The site on this NlpC/P60 family protein poses a problem of mixed chemistry. Aromatic rings sit among arginines and histidines, beside a run of glycines that offers little but backbone. An antibody Fv has to cover the greasy parts without stranding the polar ones.

Target: MASPAQGTTLTRAEKVRHAYRIARNQLGDPYRYGAAGPRAFDCSGLSYYSYHRAGFWRLPRTSSRQARFARHIHRSRMRLGDLVFFYGGGGVYHVAMFAGWHNGHRIIIHSPHPGARVRRERIWTQNWFAGTLR

Starting Fv: VH: EVQLVESGPGLVQPSQSLSITCTVSGFDLDLFLHHWVRQSPGKGLEWLGVIEGVGDTNYNAAFISRLSITKDNSKSQVFFKMNSLQPNDTAVYYCDRNDGVFGGENYWGQGTLVTVSA VL: DVLMTQSPLSLPVSLGDQASISCRSSQTLHYGHGFNFVEWYLQKPGQSPKLLIYKNPNGYYGVPDRFSGSGSGTDFTLKISRVEAEDLGVYYCFQPMYPSMTFGGGTKLEIK

Here is the predicted structure of the unmutated complex.
Amino acid sequence: MASPAQGTTLTRAEKVRHAYRIARNQLGDPYRYGAAGPRAFDCSGLSYYSYHRAGFWRLPRTSSRQARFARHIHRSRMRLGDLVFFYGGGGVYHVAMFAGWHNGHRIIIHSPHPGARVRRERIWTQNWFAGTLR
Amino acid sequence: EVQLVESGPGLVQPSQSLSITCTVSGFDLDLFLHHWVRQSPGKGLEWLGVIEGVGDTNYNAAFISRLSITKDNSKSQVFFKMNSLQPNDTAVYYCDRNDGVFGGENYWGQGTLVTVSA
Amino acid sequence: DVLMTQSPLSLPVSLGDQASISCRSSQTLHYGHGFNFVEWYLQKPGQSPKLLIYKNPNGYYGVPDRFSGSGSGTDFTLKISRVEAEDLGVYYCFQPMYPSMTFGGGTKLEIK
């Protein structure tokens, strides 16, 4: 992304929304373990790439470290681009970006697993929490 | 160094409430999930519930009517309360932190034995 | 709730043997492309459980390569390619997908 030539400093909320737009532009890009762009991603690679290009240089590379880095918020306070962290007994195993609502269901954008592409889908479990860089 | 220590009553009378405190050191409660798990001779491991960083909880459906998990970040403590205990609630109760760092270890407390008298 | 059924309940082995532990779920735990919402834990005597496998078949940090997970849908297997003394204990499968997370009943790996 080109630097803002006009000198306007974006707010953290504006940068998060920008990260969402960057992630949306990656729809259809393939999953690749260890990849963080520009044309292939693992789950945390997508969020890493999108947020780094939006100006969040310190977001860590892995989903679990991203979960420690982000401010945890109640689910009701998520906005487009906020992070969705999926967990099991062993901790956070997957990360996605919130992409709004469809027919009463929360939607995410993510790079889910090998053989898949960056896509939208419904959240499939109750075992997740929200984080934001706003 | 990360440590979790469960502190509970040991012996509980039937129909009484159980309160266990998990005291946590070496990390910030706001950043981690805390699960509660129990282990009994007849049933093995049972997941009871989890409290998330912001304080939201998910409970095992079988326990939801009598279980409450809360925390106090300023005291670095997670609290487990279960009402209406019966003898088959006799178990070792664990608090367990999910390490948010991929490749780290799970951090379980040593467990506290709770016996419900017959 | 999702029932997790393990077999066998007890698995006697000699050191160096391959061991296989089975877990079946009452509902699908499929995630996609060979991944499942299944975790495997080992509890050694006198210790708390420790994570071995997450989002089956991924090995957790520090877990030796001799531990491998497999399966899909509702049938899952943990294999130990060459059992060592430190591998003895009770193995549990676990699903974190549904609102009530559930453990299997356990499989005791012991010296025959």

Nothing here is measured in a lab: structures and effects alike come from a prediction model. Numbering is sequential along each chain. Binder residues are labelled heavy or light, and unlabelled residues are the target's. Each mutant is built on and compared with the baseline, the best design so far.

Carrying heavy L31→A and light Y54→D, the Fv is probably a weaker binder than the starting design. Heavy L31 in CDR-H1 grazes R68, A70 and H72, and light Y54 in the framework grazes Y93. Neither replacement holds a contact, and light Y31 loses its hydrogen bond to the P112 backbone.

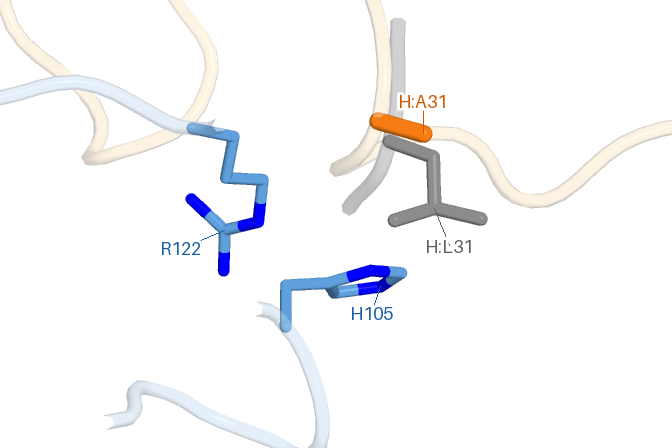
Heavy L31→A with target H105 and R122, the old binder laid onto the new pose (old side chain gray, new orange, target blue). Here and below, any dashes link polar atoms that lie close in one sampled model; the text goes by what most predictions agree on, which may be fewer bonds.

Given heavy G100→F, the model expects diminished binding. The ring extends from CDR-H3 to A67, H72, V92 and F129, surface that glycine cannot reach. However, light Y31 loses hydrogen bonds to H94 and P112, so the local gain may come at a cost elsewhere.

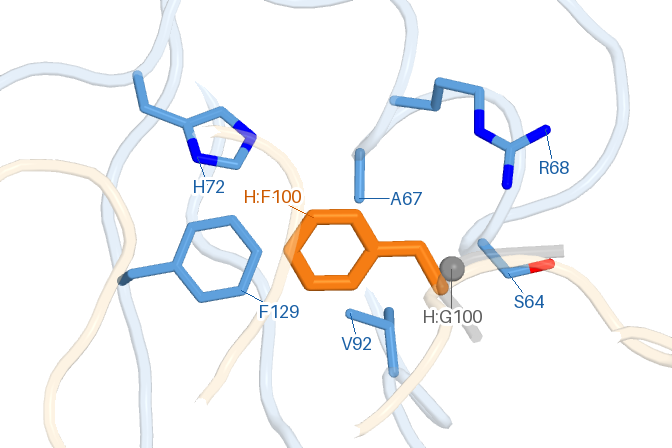
Heavy G100→F with target S64, A67, R68, H72, V92 and F129.

Incorporating heavy G53→D and light Y60→H is predicted to reduce affinity sharply. Heavy G53 in CDR-H2 brushes H72, while light Y60 makes no lasting contact. The model cannot place this mutant reliably, so contacts offer no explanation.

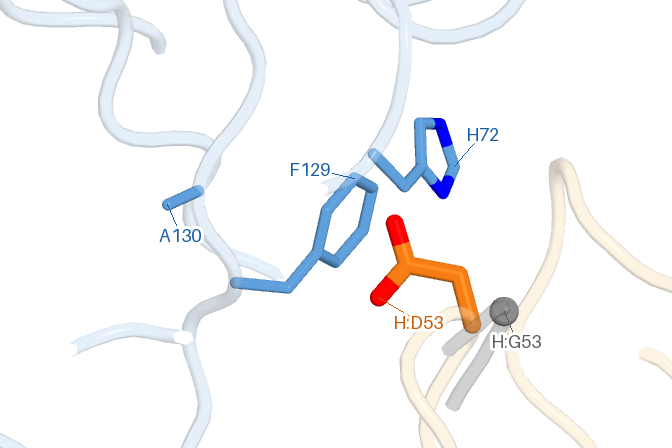
Heavy G53→D laid onto the earlier pose, with target H72, F129 and A130.

From what the model says, heavy V54→A with light M97→L likely enhances binding. Heavy A54 stays against H72 and I73, and its backbone now bonds to H74, perhaps because a smaller side chain lets CDR-H2 approach. Light L97 keeps methionine's backbone bond to T125. The pair becomes the baseline, with the credit undivided.

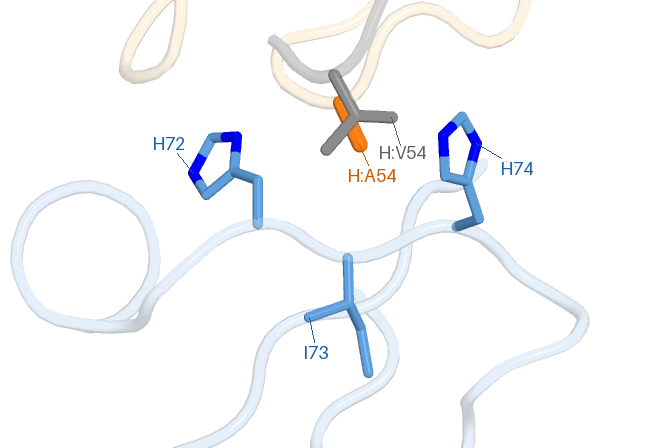
Heavy V54→A with target H72, I73 and H74.

For the mutant with heavy L31→V and heavy G55→A, we'd expect binding on par with the baseline's. Valine keeps the R68 contact and adds H72, but heavy D30 loses its backbone bond to H72. Heavy position 55 stays clear of the target. Neither mutation is kept.

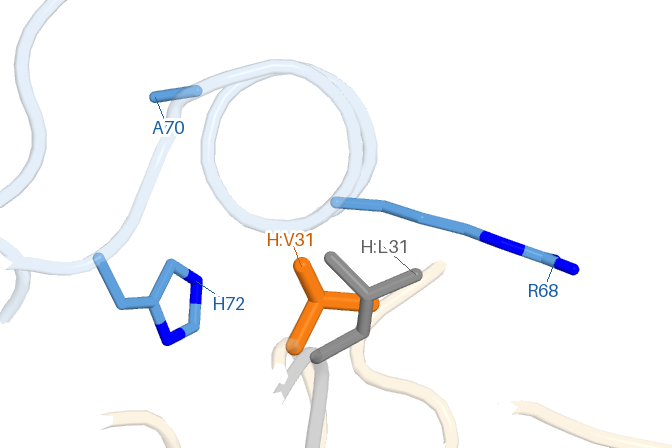
Heavy L31→V with target R68, A70 and H72.

Here heavy G53→P and heavy G100→F are examined, and together they enhance predicted binding. Proline rests against H72 and F129. Phenylalanine, replacing a glycine whose backbone bonds to S64, covers A67, R68, H72, V92 and F129 and pairs backbones with V92. Heavy D99 also gains a salt bridge to R68. Since heavy G100→F alone fares worse on the starting design, its value seems to depend on its surroundings, possibly on proline closing the same hydrophobic patch. Both join the baseline.

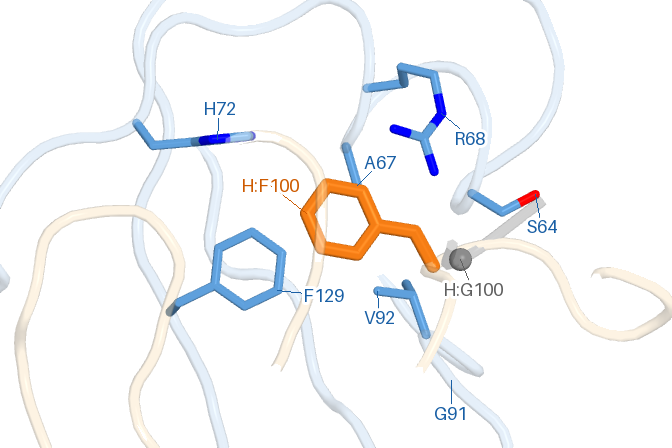
Heavy G100→F with target S64, A67, R68, H72, G91, V92 and F129.

Carrying heavy E52→R and light F35→H, the Fv is probably a far weaker binder than the baseline. Heavy E52 forms a salt bridge with R75 and a hydrogen bond with Y87. Arginine loses both and puts positive charge beside R75, a plausible penalty despite new bonds to the Q126 and W128 backbones. In CDR-L1, light position 35 goes from glancing contacts to none.

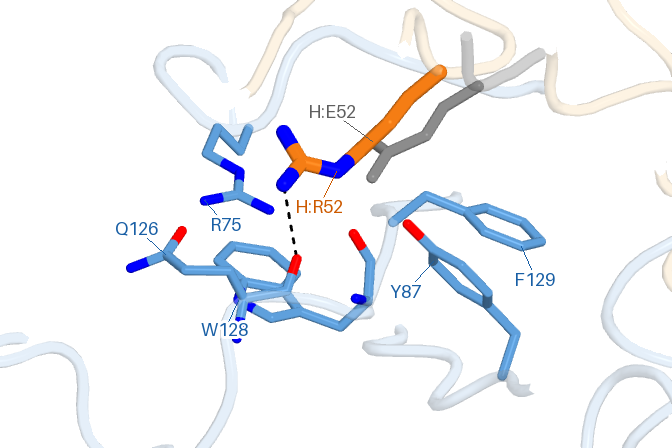
Heavy E52→R with target R75, Y87, Q126, W128 and F129.

Given heavy F100→M and light Y31→S, the model expects diminished binding. Methionine reaches most of the same patch but loses R68 and the backbone pairing with V92. Serine gives up tyrosine's contact with W124. Losing either ring could be responsible.

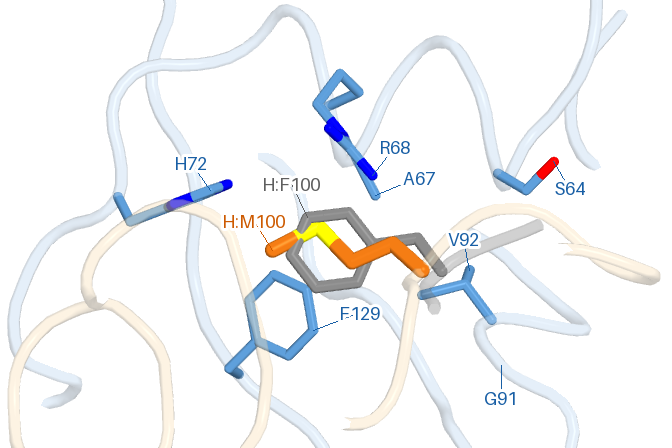
Heavy F100→M with target S64, A67, R68, H72, G91, V92 and F129.

Incorporating light F35→E is not predicted to alter affinity. The phenylalanine only skims H94, P112 and H113, and glutamate makes no lasting contact, which suggests an undemanding position in this baseline. The mutation is not kept.

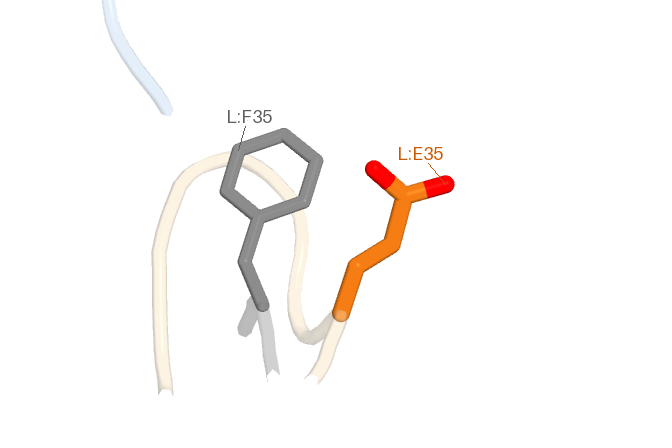
Light F35→E, the old binder laid onto the new pose, with no target residue close enough to draw.

From what the model says, heavy L33→Y with light G34→S likely diminishes binding greatly. Heavy L33 in CDR-H1 sits against Y87 and F129, while light G34 just reaches H113. Tyrosine may be too large for that spot, but the mutant has no reliable pose against which to check this.

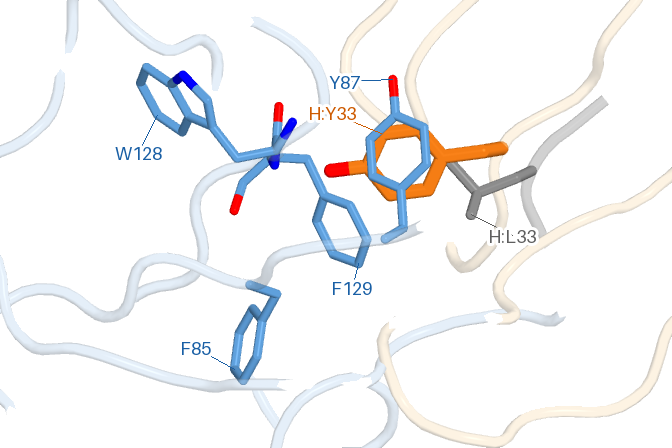
Heavy L33→Y laid onto the earlier pose, with target F85, Y87, W128 and F129.

For the heavy L31→W mutant, we'd expect weaker binding than the baseline's. The backbone bond to R68 survives, and the indole adds contact with R68 and H72. The contacts do not explain the loss, a reminder that touching more of the target need not help.

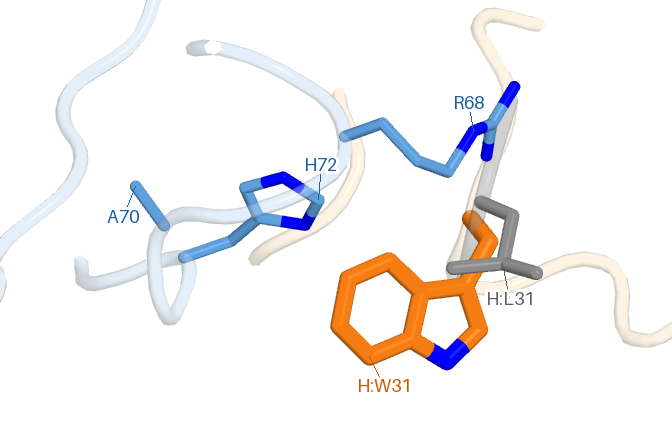
Heavy L31→W with target R68, A70 and H72.

Here heavy N98→L and heavy F100→L are examined, and they diminish predicted binding. Heavy N98 hydrogen-bonds to the backbones of G89 and G91, which leucine can only lie against. Heavy L100 keeps A67, F129 and the V92 backbone pairing but loses packing with R68, H72 and V92. Either shortfall could matter.

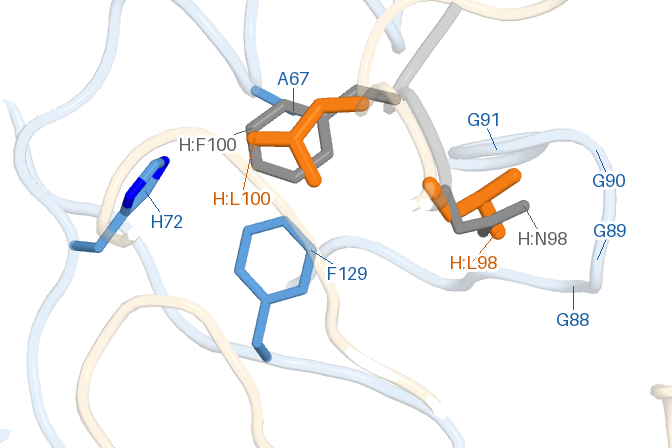
Heavy F100→L and N98→L with target A67, H72, G88 to G91 and F129.

Carrying light H33→A, the Fv is probably a stronger binder than the baseline. This CDR-L1 position trades a backbone bond to H113 for contact with W124. A small nonpolar side chain may settle more easily beside that indole, although contacts also shift in CDR-H3. The mutation joins the baseline.

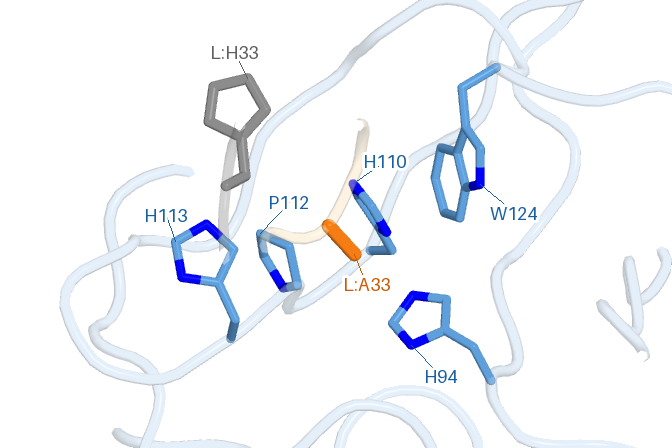
Light H33→A, the old binder laid onto the new pose, with target H94, H110, P112, H113 and W124.

Given heavy E52→L and light G32→P, the model expects improved binding. Leucine gives up the R75 salt bridge and Y87 hydrogen bond but stays against Y87 and F129, where a nonpolar group may be cheaper to bury than a carboxylate. Proline meets H113, whereas glycine only skims R119 and W124. Heavy F102 also gains contact with G90, G91 and V92. Both mutations are carried forward, their separate contributions unknown.

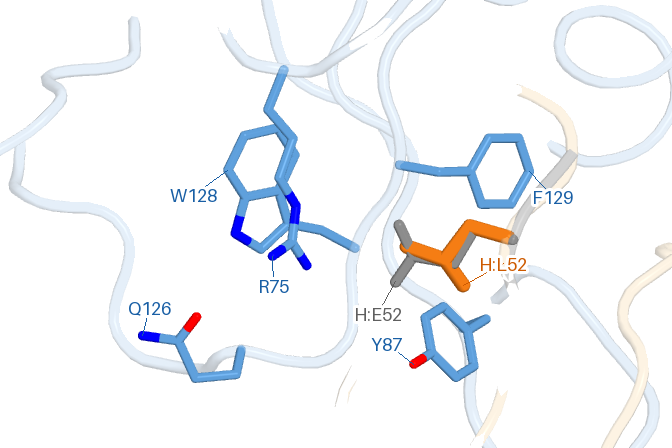
Heavy E52→L with target R75, Y87, Q126, W128 and F129.

Incorporating heavy F100→L and light Y31→F is predicted to reduce affinity. Leucine retains only F129 and the V92 backbone pairing, and heavy F102 lets go of G90 to V92. Light position 31 moves from Y93 to W124. The result fits a need for a ring at heavy 100, though each replacement there comes with a second mutation.

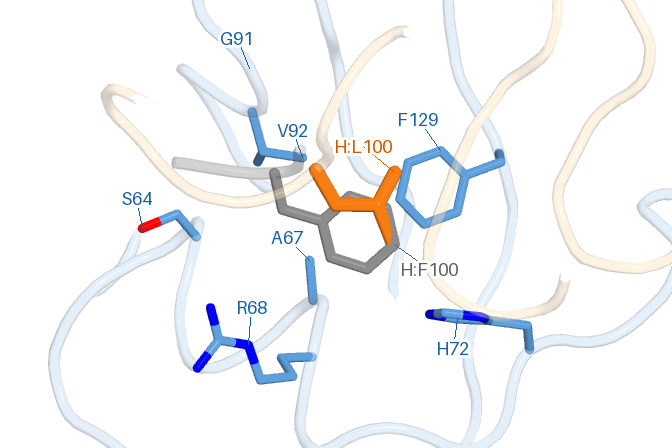
Heavy F100→L with target S64, A67, R68, H72, G91, V92 and F129.

From what the model says, heavy F32→D likely diminishes binding greatly. The ring only grazes R68, and aspartate makes no lasting contact despite its complementary charge. Heavy L31 loses its backbone bond to R68. So large an effect from so slight a contact suggests that the phenylalanine supports the shape of CDR-H1.

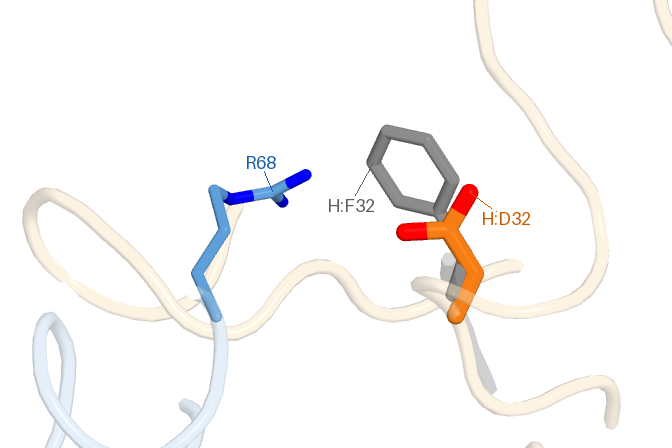
Heavy F32→D with target R68.

For the mutant with heavy L33→Y and light F35→E, we'd expect far weaker binding than the baseline's. Tyrosine keeps Y87 and bonds to the G88 backbone but loses F129, as does heavy P53. Glutamate weakens light position 35's contact with Y93. Because light F35→E is neutral on an earlier baseline and both heavy L33→Y mutants fare badly, crowding by tyrosine is the likelier cause.

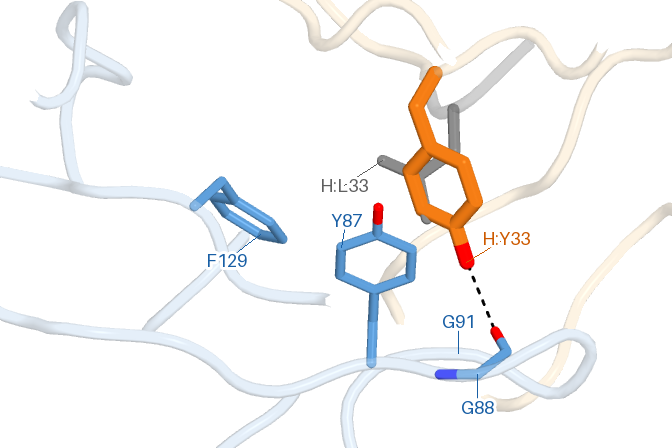
Heavy L33→Y with target Y87, G88, G91 and F129.

The best design carries heavy E52→L, G53→P, V54→A and G100→F, plus light G32→P, H33→A and M97→L. It is predicted to bind far better than the start, with a confidently modelled interface.

Final Fv: VH: EVQLVESGPGLVQPSQSLSITCTVSGFDLDLFLHHWVRQSPGKGLEWLGVILPAGDTNYNAAFISRLSITKDNSKSQVFFKMNSLQPNDTAVYYCDRNDFVFGGENYWGQGTLVTVSA VL: DVLMTQSPLSLPVSLGDQASISCRSSQTLHYPAGFNFVEWYLQKPGQSPKLLIYKNPNGYYGVPDRFSGSGSGTDFTLKISRVEAEDLGVYYCFQPLYPSMTFGGGTKLEIK

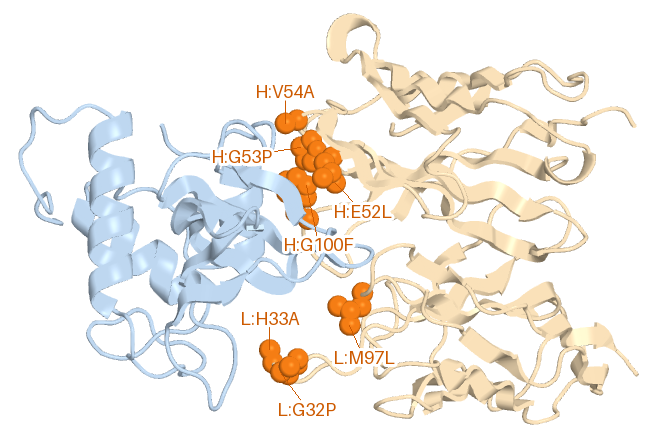
The final complex, target pale blue and binder pale orange, with side chains that differ from the start as orange spheres.

For this target, the predictions favor close-fitting nonpolar cover of Y87, F129 and H72: leucines at heavy 33 and 52, proline at heavy 53, alanine at heavy 54 and, in that setting, phenylalanine at heavy 100. Several of these arrive in pairs, so the combination is better supported than any one member. Around that core, heavy D99 pairs with R68, heavy N58 bonds to R75 and Y87, and heavy N98 and F102 line the glycine run. The light chain surrounds Y93 with rings at 31, 35 and 37, and does well with compact proline and alanine at 32 and 33.

The predictions argue against tryptophan at heavy 31 and aspartate in place of heavy F32. With less certainty, because those mutations are paired, they also disfavor tyrosine at heavy 33, aspartate at heavy 53, positive charge at heavy 52 facing R75, and aliphatic substitutes for heavy F100.